# Recognition of a bacterial thioesterase by a helical minibinder

Target, a bacterial thioesterase: MDFIYHLNNASLTLRVVQFLHEYAKLPVQFVTVIHQVDGWVIRIKMHSPLSDKEAGNFRAFLNELGFPYTPGIALKMAFWALETGQSMVDVMRRYQVAIVSHGYPNYDDIEAFRKQFIQGLGYCPETLA

Starting minibinder, 81 residues: MTKKELKKLKRKLIFLVAFVSYLILEAKKARKKVEKKIKKGKNKKVLKEIKKFLEYIIAFLEDIQKFLKKMIEKVEKEIKK

The two are predicted to dock like this:
């Protein structure tokens, strides 16, 4: 069972990751966080199906922060490659996808990437707010 | 170059800034691990050399980001013409 959402900025993305940490009742297998020019994509994979009530509640939470997202071909291939154990660097290079985090949800790693990326751009675009 | 081609180049440059940012963070994580091993007293001389090399790599990658920032600024000016 898979949840793939678009989020407008880093703050919303961090709120999802923080929720997964604090309410770890969900059977999360991994989380993949992608930065795009127009926002963020987060994929949350469960290693077992949620009940209809659990899934509905989680979708309601995600819908408050963002929108369901249909990945394009390159991102689909990147997701598959990560799932089969290819390294993040190889996947980023091969499919030209900015993978910020993959695996255990890590608030600090995402925040560190955000700060380093803002420094590299020289300004803070809305997507990194 | 057309505005469409310039916007495509801008997207590639922004991706490169993100990729370099990831590499900087991985190098900083490696430096932190080396610092912990130095505190444990293991192979201090060799580990201090590795730390110095990591600091050089971080600085080099940060210089690449500065260059990419300047390229993005130039592309933005061309798009606005």
């Amino acid at each position: 069972m898979d949840f793939i959402y678009h989020l407008n900025n880093a703050s919303l993305t961090l709120r999802v990751v923080q929720f997964l940490h604090e309410y770890a009742k969900l059977p999360v297998q991994f989380v993949t966080v992608i930065h795009q020019v127009d926002g963020w994509v987060i994929r949350i994979k469960m290693h077992s199906p949620l009940s209809d009530k659990e899934a509905g509640n989680f979708r309601a939470f995600l819908n408050e922060l963002g929108f369901p997202y249909t990945p394009g071909i390159a991102l689909k291939m990147a997701f598959w490659a990560l799932e089969t154990g290819q390294s993040m660097v190889d996947v980023m290079r091969r499919y030209q996808v900015a993978i910020v985090s993959h695996g255990y949800p890590n608030y600090d790693d995402i925040e560190a990437f955000r700060k380093q990326f803002i420094q590299g751009l020289g300004y803070c675009p809305e997507t990194l707010a | 170059m057309t505005k469409k081609e310039l916007k495509k180049l801008k997207r590639k440059l922004i991706f490169l800034v993100a990729f370099v940012s990831y590499l900087i963070l991985e190098a900083k994580k490696a430096r932190k691990k080396v610092e912990k091993k130095i505190k444990k007293g293991k192979n201090k001389k060799v580990l201090k050399e590795i730390k110095k090399f990591l600091e050089y790599i971080i600085a080099f990658l940060e210089d690449i980001q500065k260059f990419l920032k300047k390229m993005i600024e130039k592309v933005e000016k061309e798009i606005k013409k």

The site is largely hydrophobic. On one side lie the target's helical M88, V89 and M92 and its loop residues Q96, V97 and A98. On the other, a helical stretch presents F113, F117 and L121 alongside the polar D109 and Q116. The binder's first helix makes most of the contacts, and its second reaches the target around Q116 and G120 to G122.

All structures and outcomes here come from a predictive model, and real binding may differ. Each mutant is compared with the baseline, the best design up to that point.

## 1. F15->H

F15->H, in the first helix, ranks far worse. The phenylalanine lies against the target's Q96, V97 and A98, whereas the mutant cannot be placed reliably on the target. A smaller, more polar ring probably suits this loop less well.

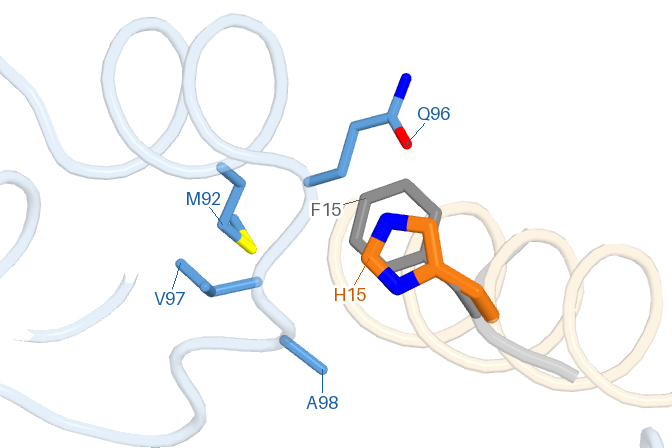
F15->H beside the target's M92, Q96, V97 and A98, with the old side chain gray, the new one orange and target residues blue. Here and below, any dashes link polar atoms that lie close in one sampled model; only those that persist from model to model count as bonds in the text.

## 2. K29->P

K29->P gives a far poorer predicted binder. The lysine forms a salt bridge with the target's D109, and with proline no dependable complex emerges. Proline removes the charge and also lacks the backbone NH that the first helix needs, so either effect may be responsible.

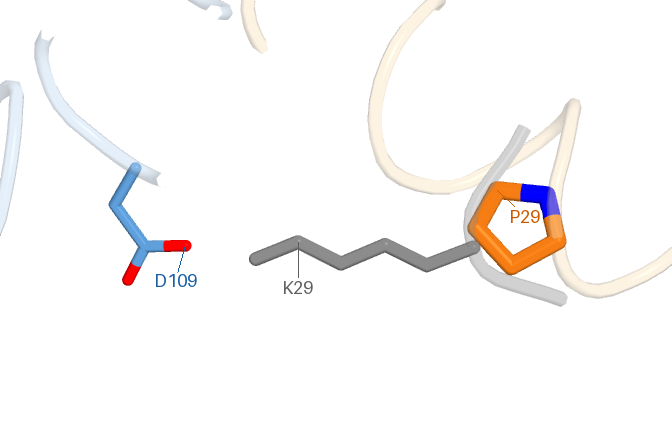
K29->P near the target's D109.

## 3. K69->R

With K69->R in the second helix, the mutant ranks better and becomes the baseline. Both side chains rest against the target's L121 and G122. Arginine keeps the charge and may cover this loop edge better with its broad guanidinium group, though the contacts show no difference.

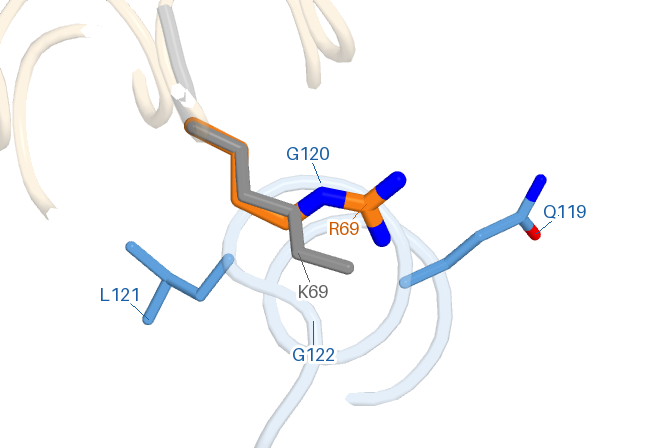
K69->R with the target's Q119, G120, L121 and G122.

## 4. F19->H

F19->H ranks far worse. From the first helix, the phenylalanine covers the target's V89 and M92, while the histidine mutant has no well-defined position. With the neighbouring binder residues as they are, the polar ring apparently cannot make up for that hydrophobic contact.

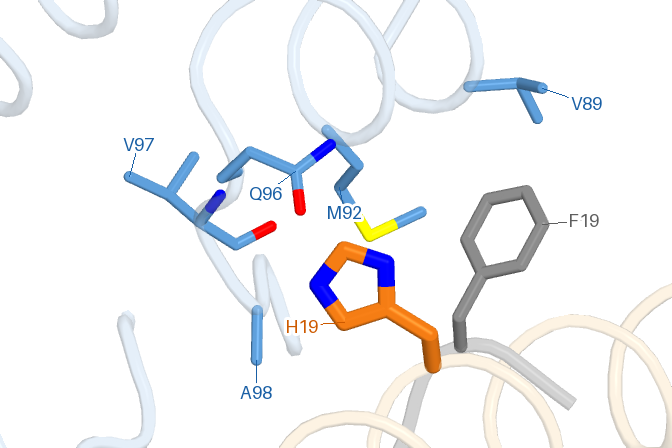
F19->H with the target's V89, M92, Q96, V97 and A98.

## 5. E62->M and M71->K

Together, the second-helix substitutions E62->M and M71->K make a better predicted binder, and both are kept. Position 62 only grazes the target's Q116 and Q119 before and after, and position 71 has no lasting contact. The contacts neither explain the gain nor assign it to one substitution.

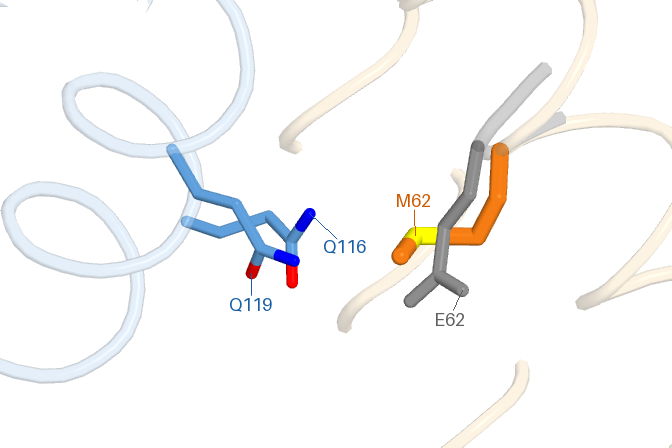
E62->M beside the target's Q116 and Q119.

## 6. A18->I

The A18->I mutant ranks far worse. Alanine, midway along the first helix, sits against the target's F113 and F117, and with isoleucine the binder's placement becomes uncertain. Both residues are hydrophobic, so size is the likely problem: a branched side chain may hold the helix away from the aromatic rings.

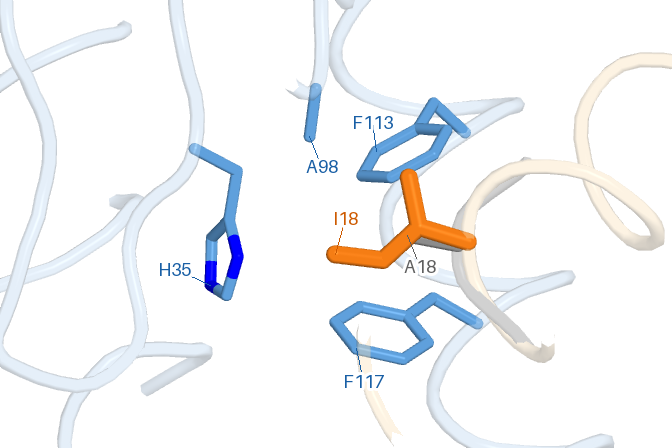
A18->I with the target's H35, A98, F113 and F117.

## 7. Q65->L and K81->Q

Combining Q65->L in the second helix with K81->Q at the C terminus yields a poorer predicted binder. Leucine keeps the contact with the target's G120 but cannot make glutamine's hydrogen bond to Q116. The binder's S21 also loses touch with the target's F113 and F117. Position 81 stays clear of the target, making Q65->L the likelier cause, although it is not tested alone.

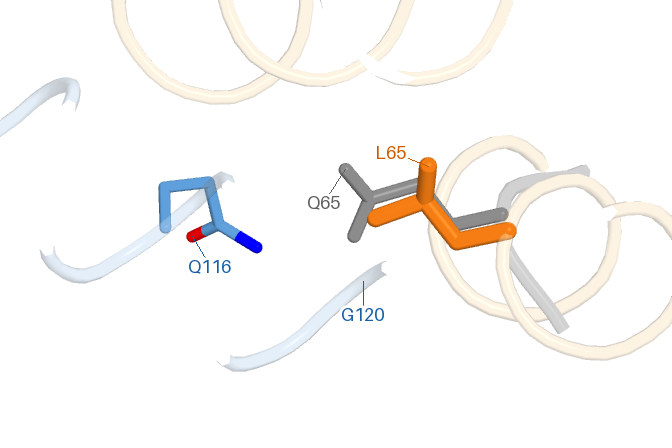
Q65->L with the target's Q116 and G120.

## 8. F19->H

Repeated on the baseline that now carries R69, M62 and K71, F19->H again ranks far worse. Phenylalanine's contact with the target's V89 and M92 once more gives way to an unresolved complex. The changes to the second helix do not compensate.

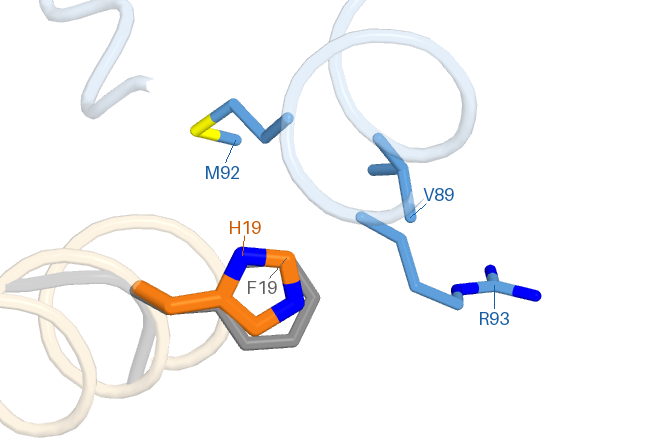
F19->H with the target's V89, M92 and R93.

## 9. F19->W

F19->W also makes a far poorer predicted binder. Tryptophan retains the target's M92 but loses V89, and the binder's S21 parts from the target's F117. The larger ring may shift the helix, which suggests that extra aromatic surface is no substitute for fit.

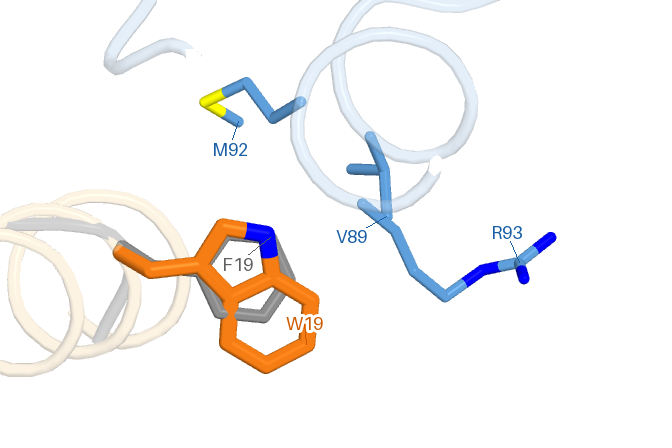
F19->W with the target's V89, M92 and R93.

## 10. F15->Y

With F15->Y, the design ranks far worse. Tyrosine preserves the contacts with the target's Q96, V97 and A98 and adds a hydrogen bond to the backbone of M92, so the contacts alone do not account for the drop. Perhaps accommodating the hydroxyl costs more than its bond returns.

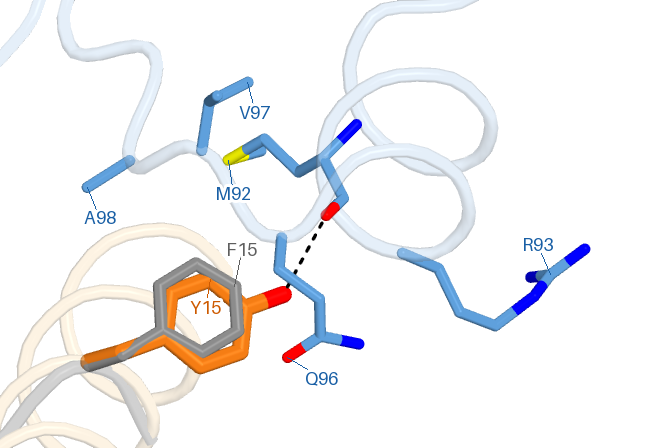
F15->Y with the target's M92, R93, Q96, V97 and A98.

## 11. I14->N and L25->E

The first-helix pair I14->N and L25->E ranks far worse. In the baseline, I14 meets the target's F117, and L25 lies across A112, F113 and Q116. The mutant finds no convincing arrangement. Each substitution puts a polar group on a largely hydrophobic surface, and the glutamate may also repel the target's D109, but their effects cannot be separated.

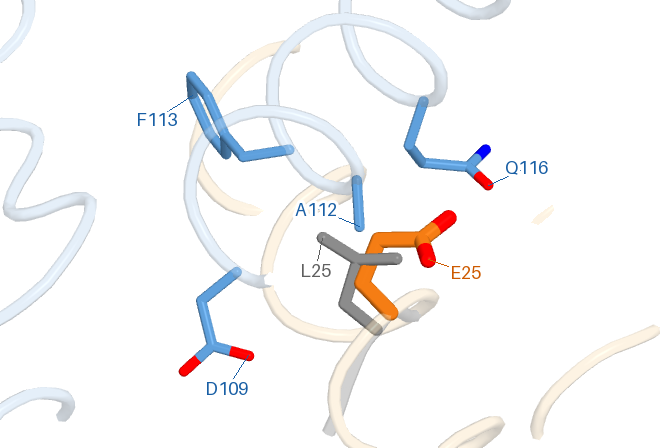
L25->E with the target's D109, A112, F113 and Q116, the mutant being overlaid on the baseline's pose.

## 12. L23->E

L23->E is a poorer predicted binder. Leucine and glutamate alike only brush the target's V89 from the first helix. The contacts offer little explanation, though a charge may be unwelcome beside this hydrophobic patch.

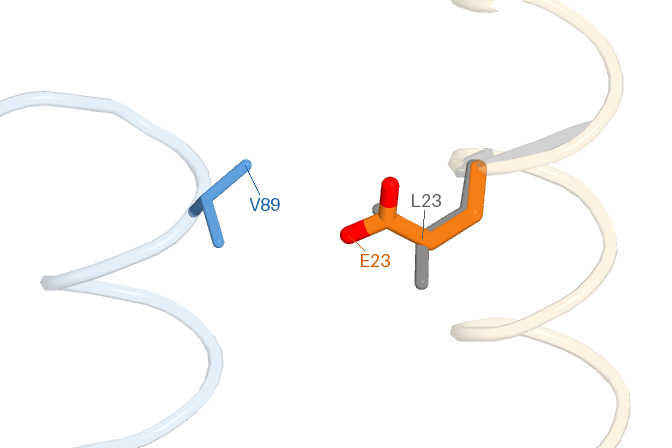
L23->E near the target's V89.

## 13. V20->S

V20->S ranks better and is carried forward. Neither residue at this first-helix position stays in contact with the target, but the binder's R69 gains hydrogen bonds to the backbone of the target's Q119 and G120. The effect seems indirect, perhaps a small adjustment in how the binder's helices sit.

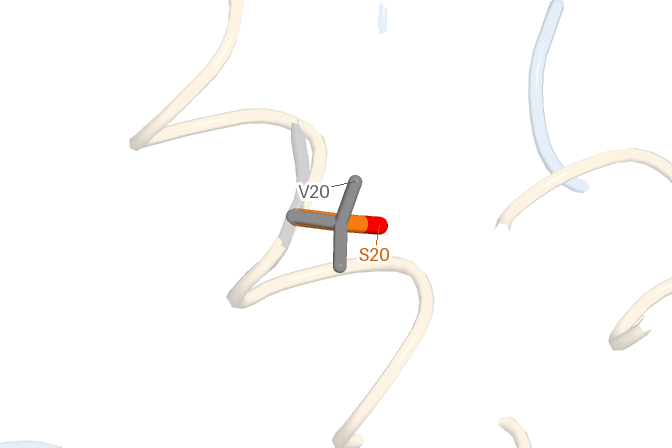
V20->S, with no target residue near enough to be drawn.

## 14. F15->N

The F15->N mutant is a far poorer predicted binder. Phenylalanine's close fit to the target's Q96, V97 and A98 dwindles to glancing contact with V37 and Q96, and the binder's Y22 loses the target's V89. Taken with histidine and tyrosine, this suggests that position 15 favors a large ring without polar groups.

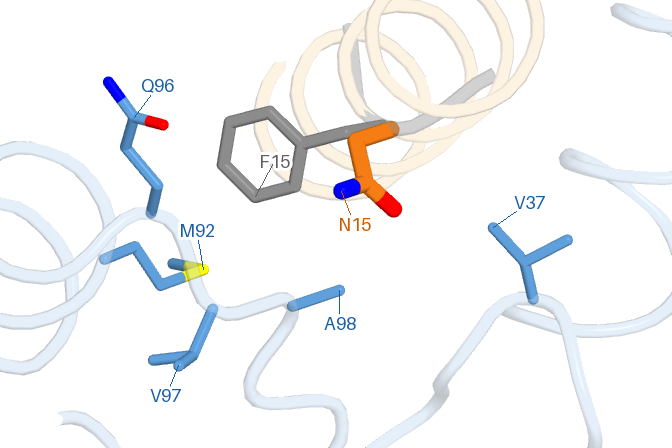
F15->N with the target's V37, M92, Q96, V97 and A98.

## 15. A18->I and F19->H

Paired, A18->I and F19->H rank far worse. The baseline's A18 meets the target's F113 and F117, and its F19 meets V89 and M92, but the mutant has no trustworthy placement. Each substitution is damaging alone, and neither rescues the other.

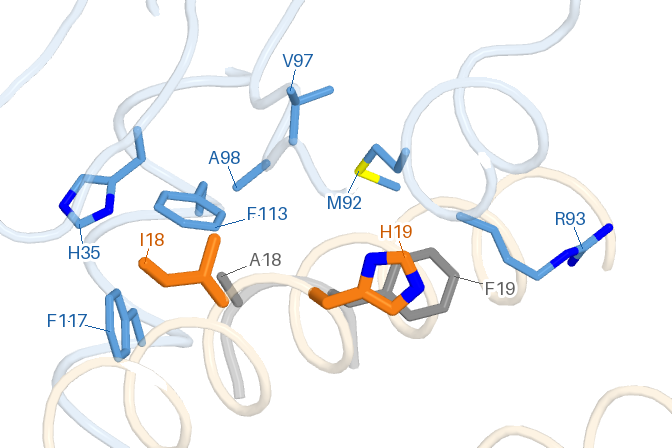
A18->I and F19->H with the target's H35, M92, R93, V97, A98, F113 and F117.

## 16. A18->I, K28->R and L54->A

A18->I and K28->R in the first helix, with L54->A in the second, give a far poorer predicted binder. In the baseline, A18 touches the target's F113 and F117, K28 hydrogen-bonds to Q116, and L54 is away from the interface. The mutant's position is undetermined. A18->I alone has the same effect, so little can be concluded about its companions.

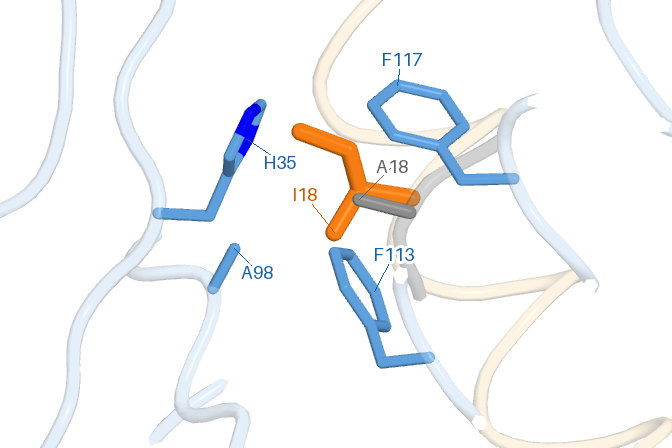
A18->I with the target's H35, A98, F113 and F117.

## 17. L23->V and I24->A

The mutant with L23->V and I24->A ranks worse. Position 23 loses its faint contact with the target's V89, and position 24 no longer reaches Q116. The binder's M62 now settles against that glutamine, but apparently does not offset the trimming of the first helix.

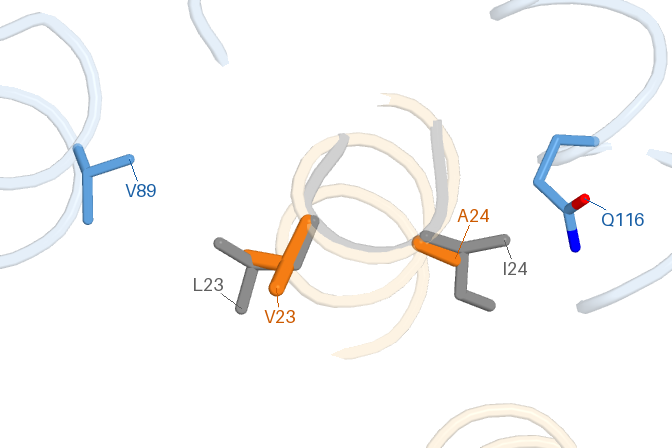
I24->A and L23->V with the target's V89 and Q116.

## 18. F15->L, F19->M and L25->Q

F15->L, F19->M and L25->Q together rank far worse. L15 keeps the target's Q96, V97 and A98 and adds M92, while M19 retains M92 but trades V89 for R93. Q25 merely skims the target's D109 and A112, giving up leucine's fit against A112, F113 and Q116. The binder's R69 also loses its hydrogen bond to the target's G120. Weaker hydrophobic packing is a plausible cause, but no single substitution can be blamed.

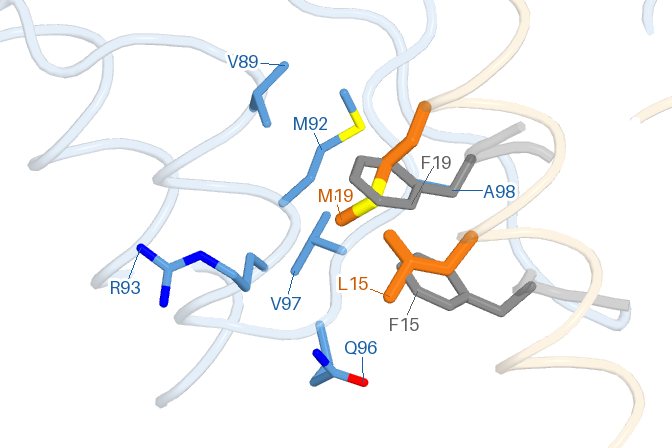
F15->L and F19->M with the target's V89, M92, R93, Q96, V97 and A98.

## 19. L16->Q, F19->H and Y22->A

L16->Q, F19->H and Y22->A, all in the first helix, make a better predicted binder, and all are kept. Position 16, previously out of contact, now lightly touches the target's Q96. H19 leaves V89, lies against M92 and Q96, and hydrogen-bonds to the M92 backbone. Where Y22 covered the target's M88, V89 and M92, A22 meets M92, A98 and F113.

The binder's R11 gains a salt bridge with the target's D38, I14 reaches L121, and L23 closes on V89. In exchange, the binder's F15 loses the target's A98, L25 loses Q116, and R69 loses its hydrogen bond to G120.

Histidine at 19, so costly before, is thus acceptable in this company. Removing the bulky tyrosine may let the helix settle where histidine can satisfy its polar ring, but no mutant separates the role of Y22->A from that of L16->Q.

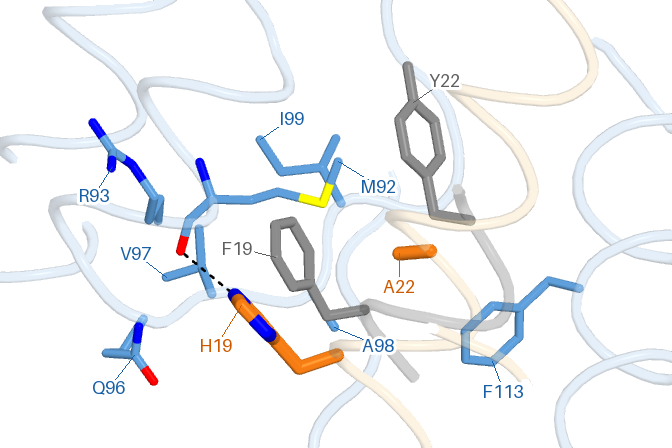
Y22->A and F19->H with the target's M92, R93, Q96, V97, A98, I99 and F113.

## The resulting design

The best design carries L16->Q, F19->H, V20->S, Y22->A, E62->M, K69->R and M71->K. It ranks far better than the start, and its interface is predicted with confidence.

Final sequence: MTKKELKKLKRKLIFQVAHSSALILEAKKARKKVEKKIKKGKNKKVLKEIKKFLEYIIAFLMDIQKFLRKKIEKVEKEIKK

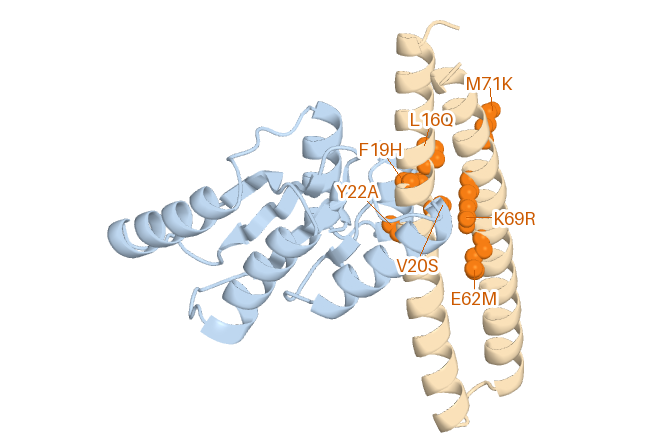
The final complex, with the target pale blue, the binder pale orange and side chains that differ from the start as orange spheres.

## What the target asks of a binder

The predictions favor a closely fitted, largely hydrophobic face on the first helix. The binder's I14, V17 and L25 cover the target's F117, L121 and F113, with small residues at 18 and 21 against the aromatic rings. Position 15 does best with phenylalanine against the target's Q96 and V97. Positions 23 and 24 favor sizeable aliphatic side chains beside the target's V89 and Q116. At 19, phenylalanine is preferred in the original setting, while histidine, bonded to the target's M92 backbone, serves in combination with Q16 and A22.

Polar contacts border this face in the model: the binder's R11 and K29 pair with the target's D38 and D109, and its K28 and Q65 hydrogen-bond to Q116. Arginine is favored over lysine at 69, and serine over valine at 20.

The predictions argue against added bulk at 18, tryptophan at 19, polar groups at 15, glutamate at 23 and proline at 29. Combined substitutions also caution against making 14 and 25 polar or removing the hydrogen bond from 65.